The target was the Lcl C-terminal domain-containing protein from Comamonadaceae.

Target sequence: MVIDTRAKLAWPRCAEGMSWNGKTCSGQAEVFSYKQAMTHAAERNKAENLRWRLPRVNELKRLLDRSSKPQGLNPELFPNAPRDWHWTGTAAVNAQRLNTYNYAQVDKSSSISGLSAQQAWAVNTETLQAVPDMGKGNGLLLRLVRPATEAELGPQTSSAP

Starting minibinder sequence: GLPIEIRITSMERDSPETLRLEVDAFLPDTGQRFILEVYYFKEMQDPDEPNIIVFSFGLYEIEGDPDHDDFVQAQVIQRIAEEVYRLRKTLGLN

Modelled complex:
Amino acid sequence: MVIDTRAKLAWPRCAEGMSWNGKTCSGQAEVFSYKQAMTHAAERNKAENLRWRLPRVNELKRLLDRSSKPQGLNPELFPNAPRDWHWTGTAAVNAQRLNTYNYAQVDKSSSISGLSAQQAWAVNTETLQAVPDMGKGNGLLLRLVRPATEAELGPQTSSAP
Amino acid sequence: GLPIEIRITSMERDSPETLRLEVDAFLPDTGQRFILEVYYFKEMQDPDEPNIIVFSFGLYEIEGDPDHDDFVQAQVIQRIAEEVYRLRKTLGLN
Repeated sequence: MVIDTRAKLAWPRCAEGMSWNGKTCSGQAEVFSYKQAMTHAAERNKAENLRWRLPRVNELKRLLDRSSKPQGLNPELFPNAPRDWHWTGTAAVNAQRLNTYNYAQVDKSSSISGLSAQQAWAVNTETLQAVPDMGKGNGLLLRLVRPATEAELGPQTSSAP
Repeated sequence: GLPIEIRITSMERDSPETLRLEVDAFLPDTGQRFILEVYYFKEMQDPDEPNIIVFSFGLYEIEGDPDHDDFVQAQVIQRIAEEVYRLRKTLGLN
């Protein structure tokens, strides 16, 4: 596990679908639609009785380092990390209609028509870009996150476990 | 749209900037129920776009008949955003 002590979060070293072999992440990372990602997180949470979830866009972006070689996830912390779009659990939704919701008419709301419940934020760990409008039917990479335990936080900040 | 009953069944304020909600969305026509943990972070909101609600999901469960699709989920998410917007002053979000 990689502990973000400031955010009090615990991250697996490997993308979902890969396995830690004691030294690196092996196997092939799995891609998930948004629905599959949410279901996968729920299933893992039930199996492990931990509070597994999709990361917020800002939580995932905190792991990215422009100075890393290659840029993105630190390869000492996240070895063999896939470098592509990852899901976040963050959505941006136009919540206000003046009592007139007509979903056939929603796209006429000009600058906010691209923001909907059918889209979510995604983060690209190669380019460091984050976009609010990734269509939920796309197959993207997934990294789950959970709260760090008190034992994992320890009395002081650590650089890596 | 679909008739969806939204209830915020619990609320926990982790900090002045962070609210964690438990939301129960029930569809009386199908008997489906969505139980979601929803995170609202004030720092993620754009004060120049107050109609746009930015939130993140935690836990996600579906009960009842699983005959659902992405459109039904999108309707549930839309209704959650509408309800959070409606209650934002009462919930201390703005």

All structures and outcomes described here were computed, and none was measured experimentally.

The first design combined the binder swaps F57H, A74V, I77V and A81M. F57, on strand 4, lay against target M38 and shared a backbone hydrogen bond with target G89. On the binder helix, A74 and I77 met target A117, and A81 met target V93. The design ranked lower than its parent sequence, the best design up to that point. It could not be placed reliably on the target, and no single swap could be blamed.

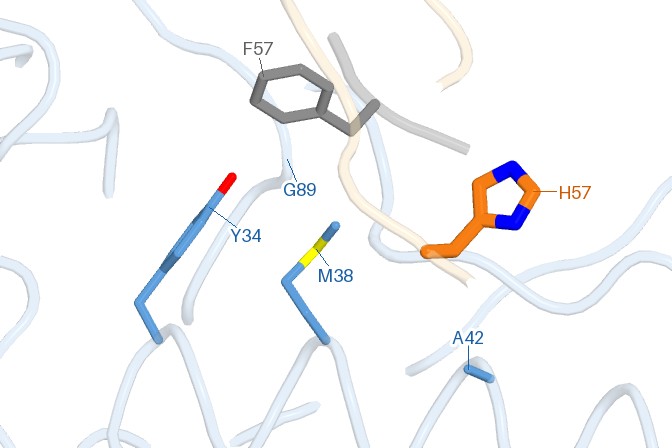
F57H overlaid on the earlier pose near target Y34, M38, A42 and G89, with the old side chain gray, the new one orange and target residues blue. Only one of the repeated predictions is pictured each time, with dashes for its possible hydrogen bonds; the text follows the consensus of the predictions, so the two can differ.

Q73D altered a helix glutamine that rested against target K35. The swap was predicted to be damaging. No dependable complex emerged to explain why, but an acid near this lysine was evidently not enough to help.

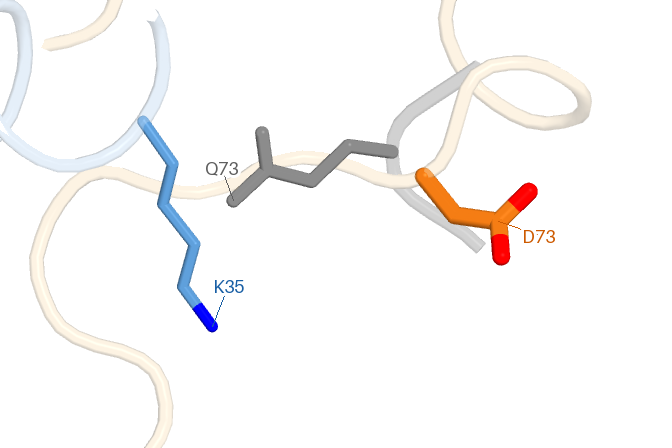
Q73D overlaid on the earlier pose, beside target K35.

The next design carried E49I, I52S, A74M and A81R. Loop residue E49 grazed target I112, while I52, on strand 4, touched target A92, V93, N94, I112 and L115. The two helix alanines faced target A117 and V93. This combination scored below the parent sequence, and its binding geometry was uncertain. Lost nonpolar contact or crowding beneath the helix may have contributed.

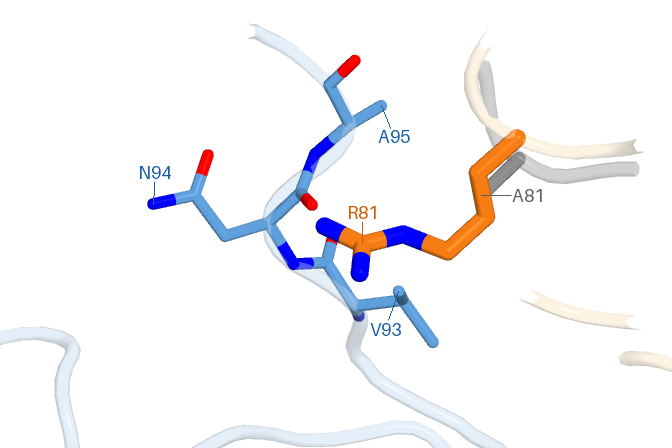
A81R overlaid on the earlier pose, with target V93, N94 and A95.

A81M was then tested alone, lengthening the helix side chain that met target V93. It was inferior by the score. Although no trustworthy placement was obtained, the result suggested limited room at this position, consistent with both earlier designs that enlarged it.

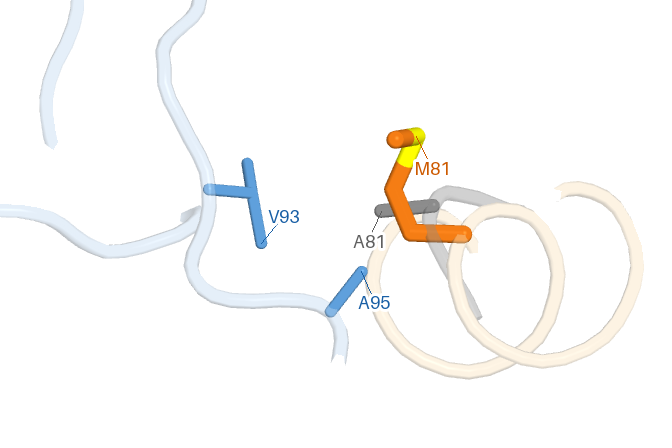
A81M overlaid on the earlier pose, with target V93 and A95.

On strand 3, Y39E put an acid in place of a tyrosine lying against target R53. The swap was predicted to be tolerated, ranking about level with the parent sequence, and was not kept. The complex was too uncertain to show whether charge attraction had compensated for the lost ring.

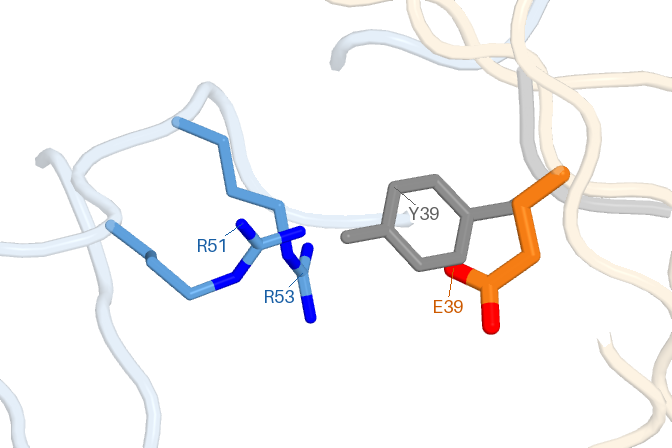
Y39E overlaid on the earlier pose, near target R51 and R53.

Y60L, Q73D, Q75K and Y85L were introduced together. Y60, on strand 4, touched target M38. In the helix, Q73 met target K35, Q75 had no consistent partner, and Y85 lay against target A95 and Q96, hydrogen bonding to the latter. The design ranked lower, with no reliable new contacts to inspect. Since Q73D had been unfavorable alone, the cost of removing the tyrosines remained unclear.

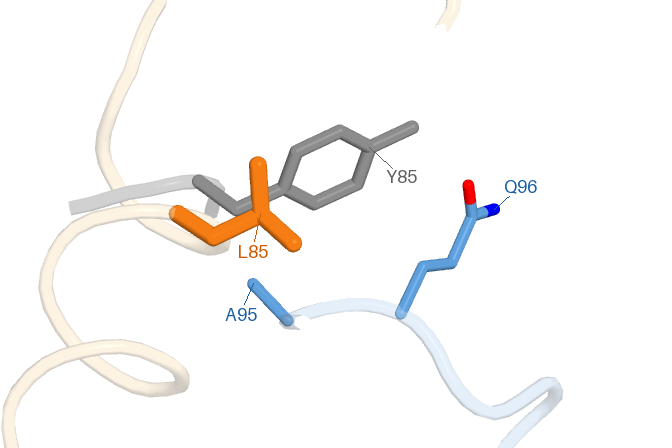
Y85L overlaid on the earlier pose, with target A95 and Q96.

Another design combined S56V, L59K and Y60G on strand 4 with D70H in the helix. S56 hydrogen bonded to target T90, and Y60 met target M38. L59 only brushed target N45, R51 and W52, as D70 did target K35. The set was predicted to weaken binding. Its placement was unresolved, so loss of the serine hydroxyl or the tyrosine ring was only a possible explanation.

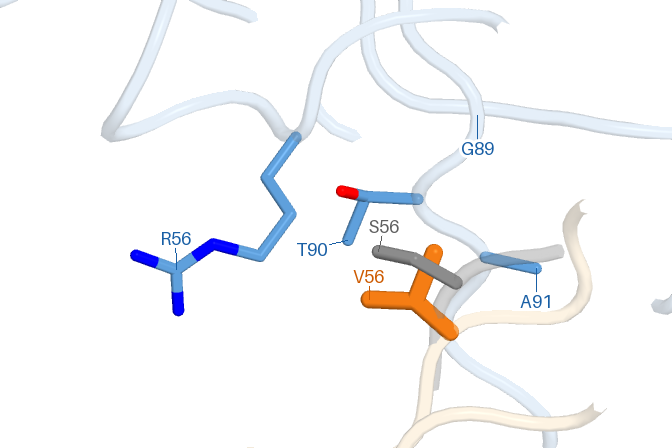
S56V overlaid on the earlier pose, among target R56, G89, T90 and A91.

F41D replaced a strand 3 phenylalanine that leaned on target R56. This design ranked far higher and became the parent sequence. D41 formed a salt bridge with that arginine, suggesting that its positive charge was better matched by a carboxylate than by a nonpolar ring. Binder Y39 also gained a hydrogen bond to target R53 and binder M44 reached target W121, although binder I52 lost some packing.

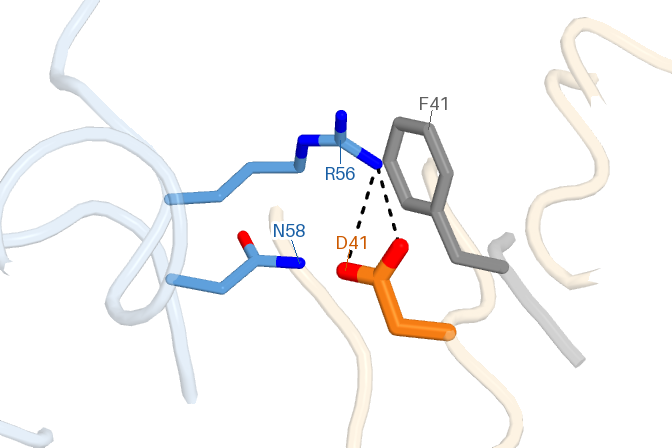
F41D with target R56 and N58.

I53V shortened a strand 4 residue that paired through its backbone with target V93 and touched target A95. It scored below the parent sequence. The backbone bond survived, but the A95 contact disappeared, as did the recently gained contacts of binder Y39 and M44. The extra methyl group of isoleucine probably helped to seat the strand.

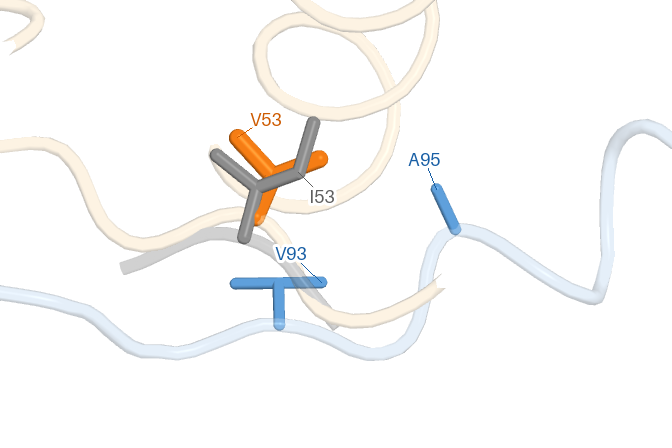
I53V with target V93 and A95.

T18E, Y39T, S56D and E82K followed as a group. T18, on strand 2, skimmed target R56; Y39 engaged target R53 and R56; and S56 met target R56 and T90. Helix residue E82 touched target A95 and formed a salt bridge with target R97. The design was predicted to be severely damaging. Binder E18 and D56 both formed salt bridges with target R56, and binder T39 hydrogen bonded to it, but the bridge from binder D41 was lost. Binder K82 kept only marginal contact with target A95 and R97. Competition for one arginine and charge reversal beside another were plausible causes, though neither was isolated.

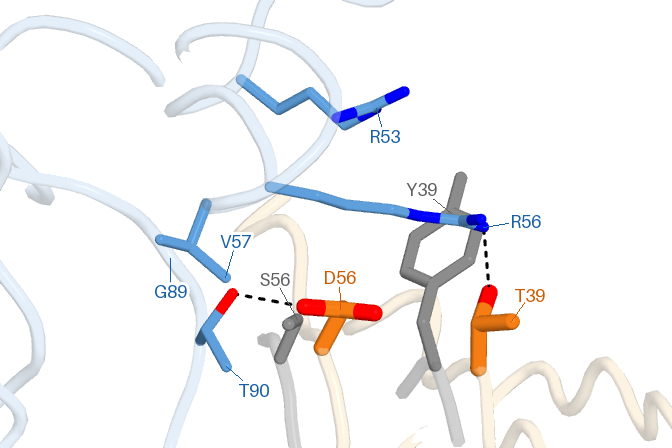
S56D and Y39T with target R53, R56, V57, G89 and T90.

Y60S removed the strand 4 ring that rested on target M38. The design was inferior by the score. Serine scarcely reached target M38 and A42, so it was probably too small and polar to cover this nonpolar patch of helix.

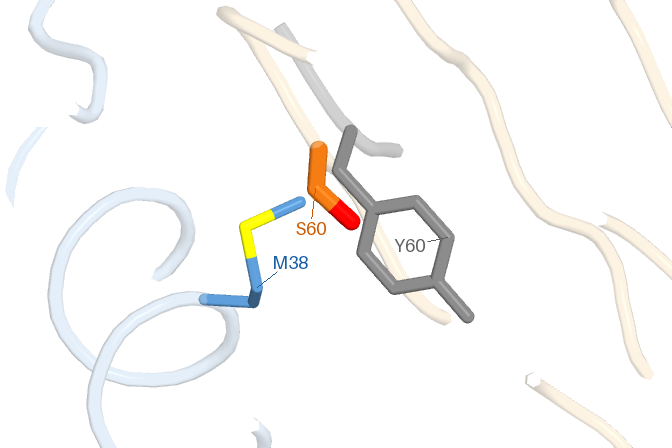
Y60S beside target M38.

In a binder loop, M44G removed the side chain that lay against target W121. The design ranked far lower. Glycine made no persistent contact, and the hydrogen bond between binder Y39 and target R53 was lost despite new packing by binder I52 and L59. Methionine likely served as a hydrophobic anchor, and glycine may also have loosened the loop.

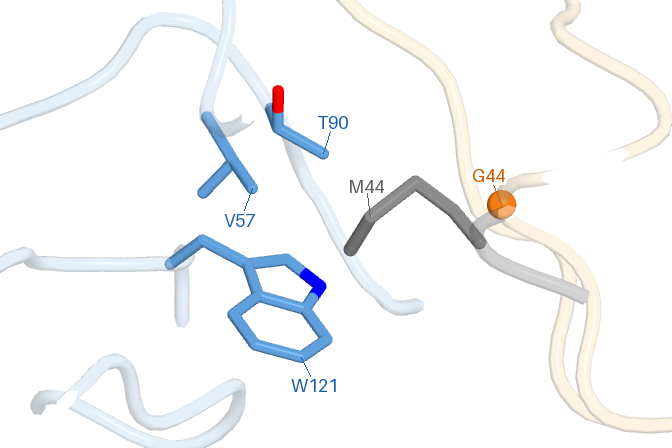
M44G with target V57, T90 and W121.

D69F changed a helix aspartate that had no stable partner on the target. It was predicted to strengthen binding greatly and was carried forward. F69 settled against target Y34, K35 and M38, and the binder shifted, bringing its L59 onto target M38 and T39 while its Q78, A81 and E82 gave up contacts along target V93 to A95. Burial of the ring against aromatic and aliphatic surface apparently outweighed those losses.

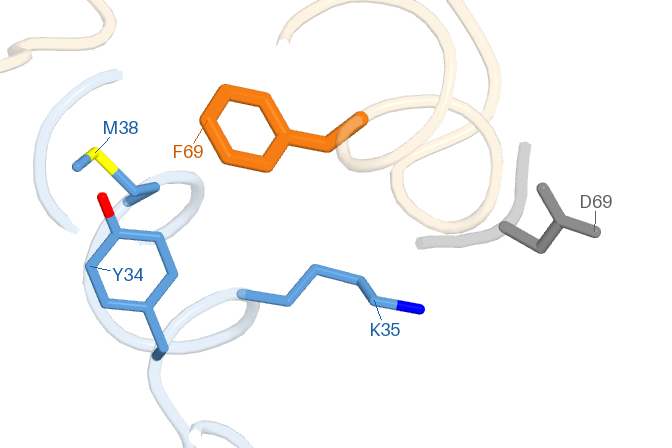
D69F with target Y34, K35 and M38, the old binder overlaid on the new pose.

The next design comprised D14E, L36W, F55L and I77E. D14, on strand 1, grazed target R56, and L36, on strand 3, made no regular contact. F55, on strand 4, shared a backbone hydrogen bond with target A91, while helix residue I77 now touched target V93. The design was superior by the score, and all four swaps entered the parent sequence. E77 still touched target V93 and added a hydrogen bond to target S116 and a salt bridge with target K136. L55 kept the backbone bond, whereas E14 and W36 only brushed target R56 and M38, respectively. The polar contacts of E77 offered a plausible explanation, but no variant separated the four swaps.

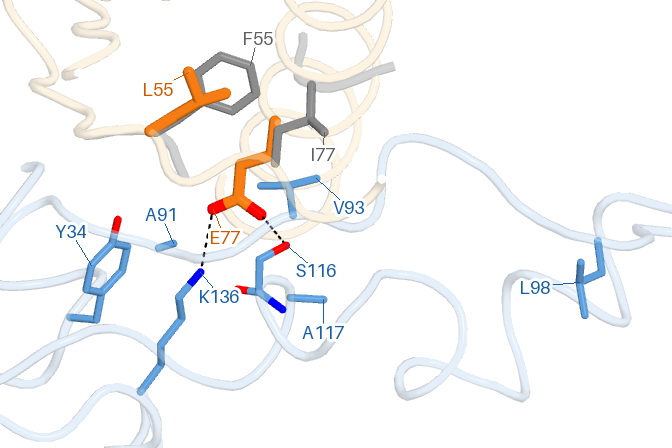
I77E and F55L with target Y34, A91, V93, L98, S116, A117 and K136.

N51G altered a loop residue that bonded through its backbone to target A95 and touched target Q96. It scored about the same as the parent sequence and was not adopted. Glycine preserved the backbone bond, implying that the lost side-chain contact mattered little.

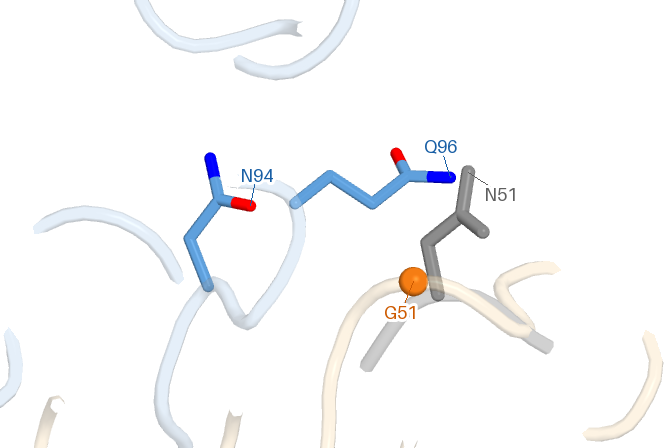
N51G with target N94 and Q96.

On strand 2, R20H replaced an arginine lying close to the like charge of target R51. The swap was predicted to be tolerated without advantage, and the parent sequence was retained. Histidine made no lasting contact, so any repulsion it relieved had probably been weak.

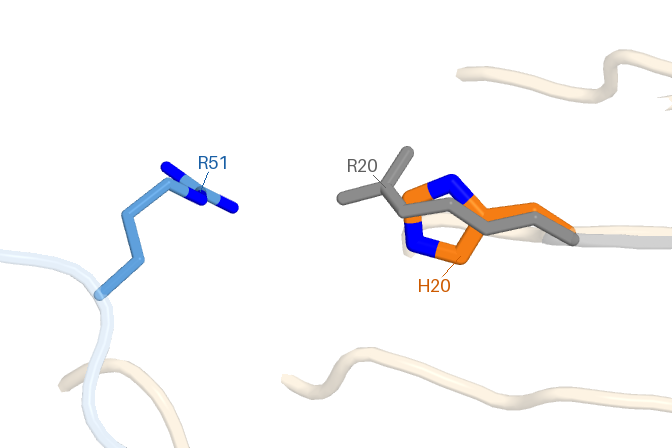
R20H near target R51.

The best design overall carried D14E, L36W, F41D, F55L, D69F and I77E. It ranked far above the starting sequence, and its interface was predicted with confidence.

Final sequence: GLPIEIRITSMERESPETLRLEVDAFLPDTGQRFIWEVYYDKEMQDPDEPNIIVLSFGLYEIEGDPDHFDFVQAQVEQRIAEEVYRLRKTLGLN

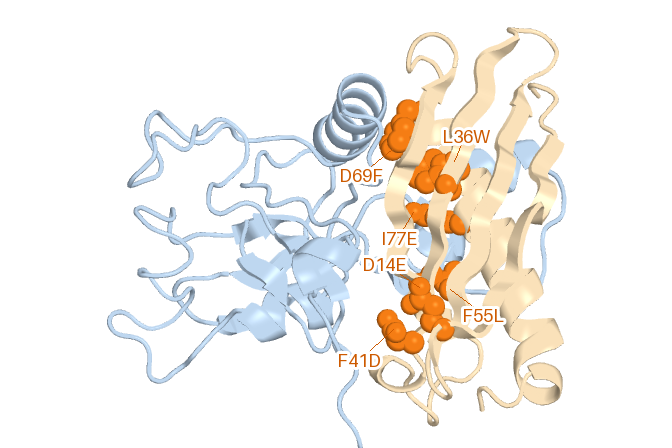
The whole final complex, with the target pale blue, the binder pale orange and side chains that differ from the start as orange spheres.

Taken together, the predictions favored a binder whose positions 51, 53, 55 and 57 paired through the backbone with target A95, V93, A91 and G89. Along this stretch, isoleucine was preferred to valine at binder position 53, and binder S56 hydrogen bonded to target T90, whereas the side chain at binder position 51 was dispensable. The target's basic residues were met by acids, most clearly binder D41 at target R56. Binder E77 at target K136, and binder E22 and E37 at target R51, fitted the same pattern without being tested alone. Large hydrophobic or aromatic side chains were favored at binder M44, against target V57 and W121, and at binder F69, against target Y34, K35 and M38. Tyrosine was likewise preferred at binder position 60, which finally lay against target N45 and R51.

The predictions argued against stripping the side chains from binder positions 44 and 60, enlarging binder A81, or placing aspartate at binder position 73. More tentatively, since these swaps came together, they disfavored crowding further acids around target R56 and setting a positive charge opposite target R97.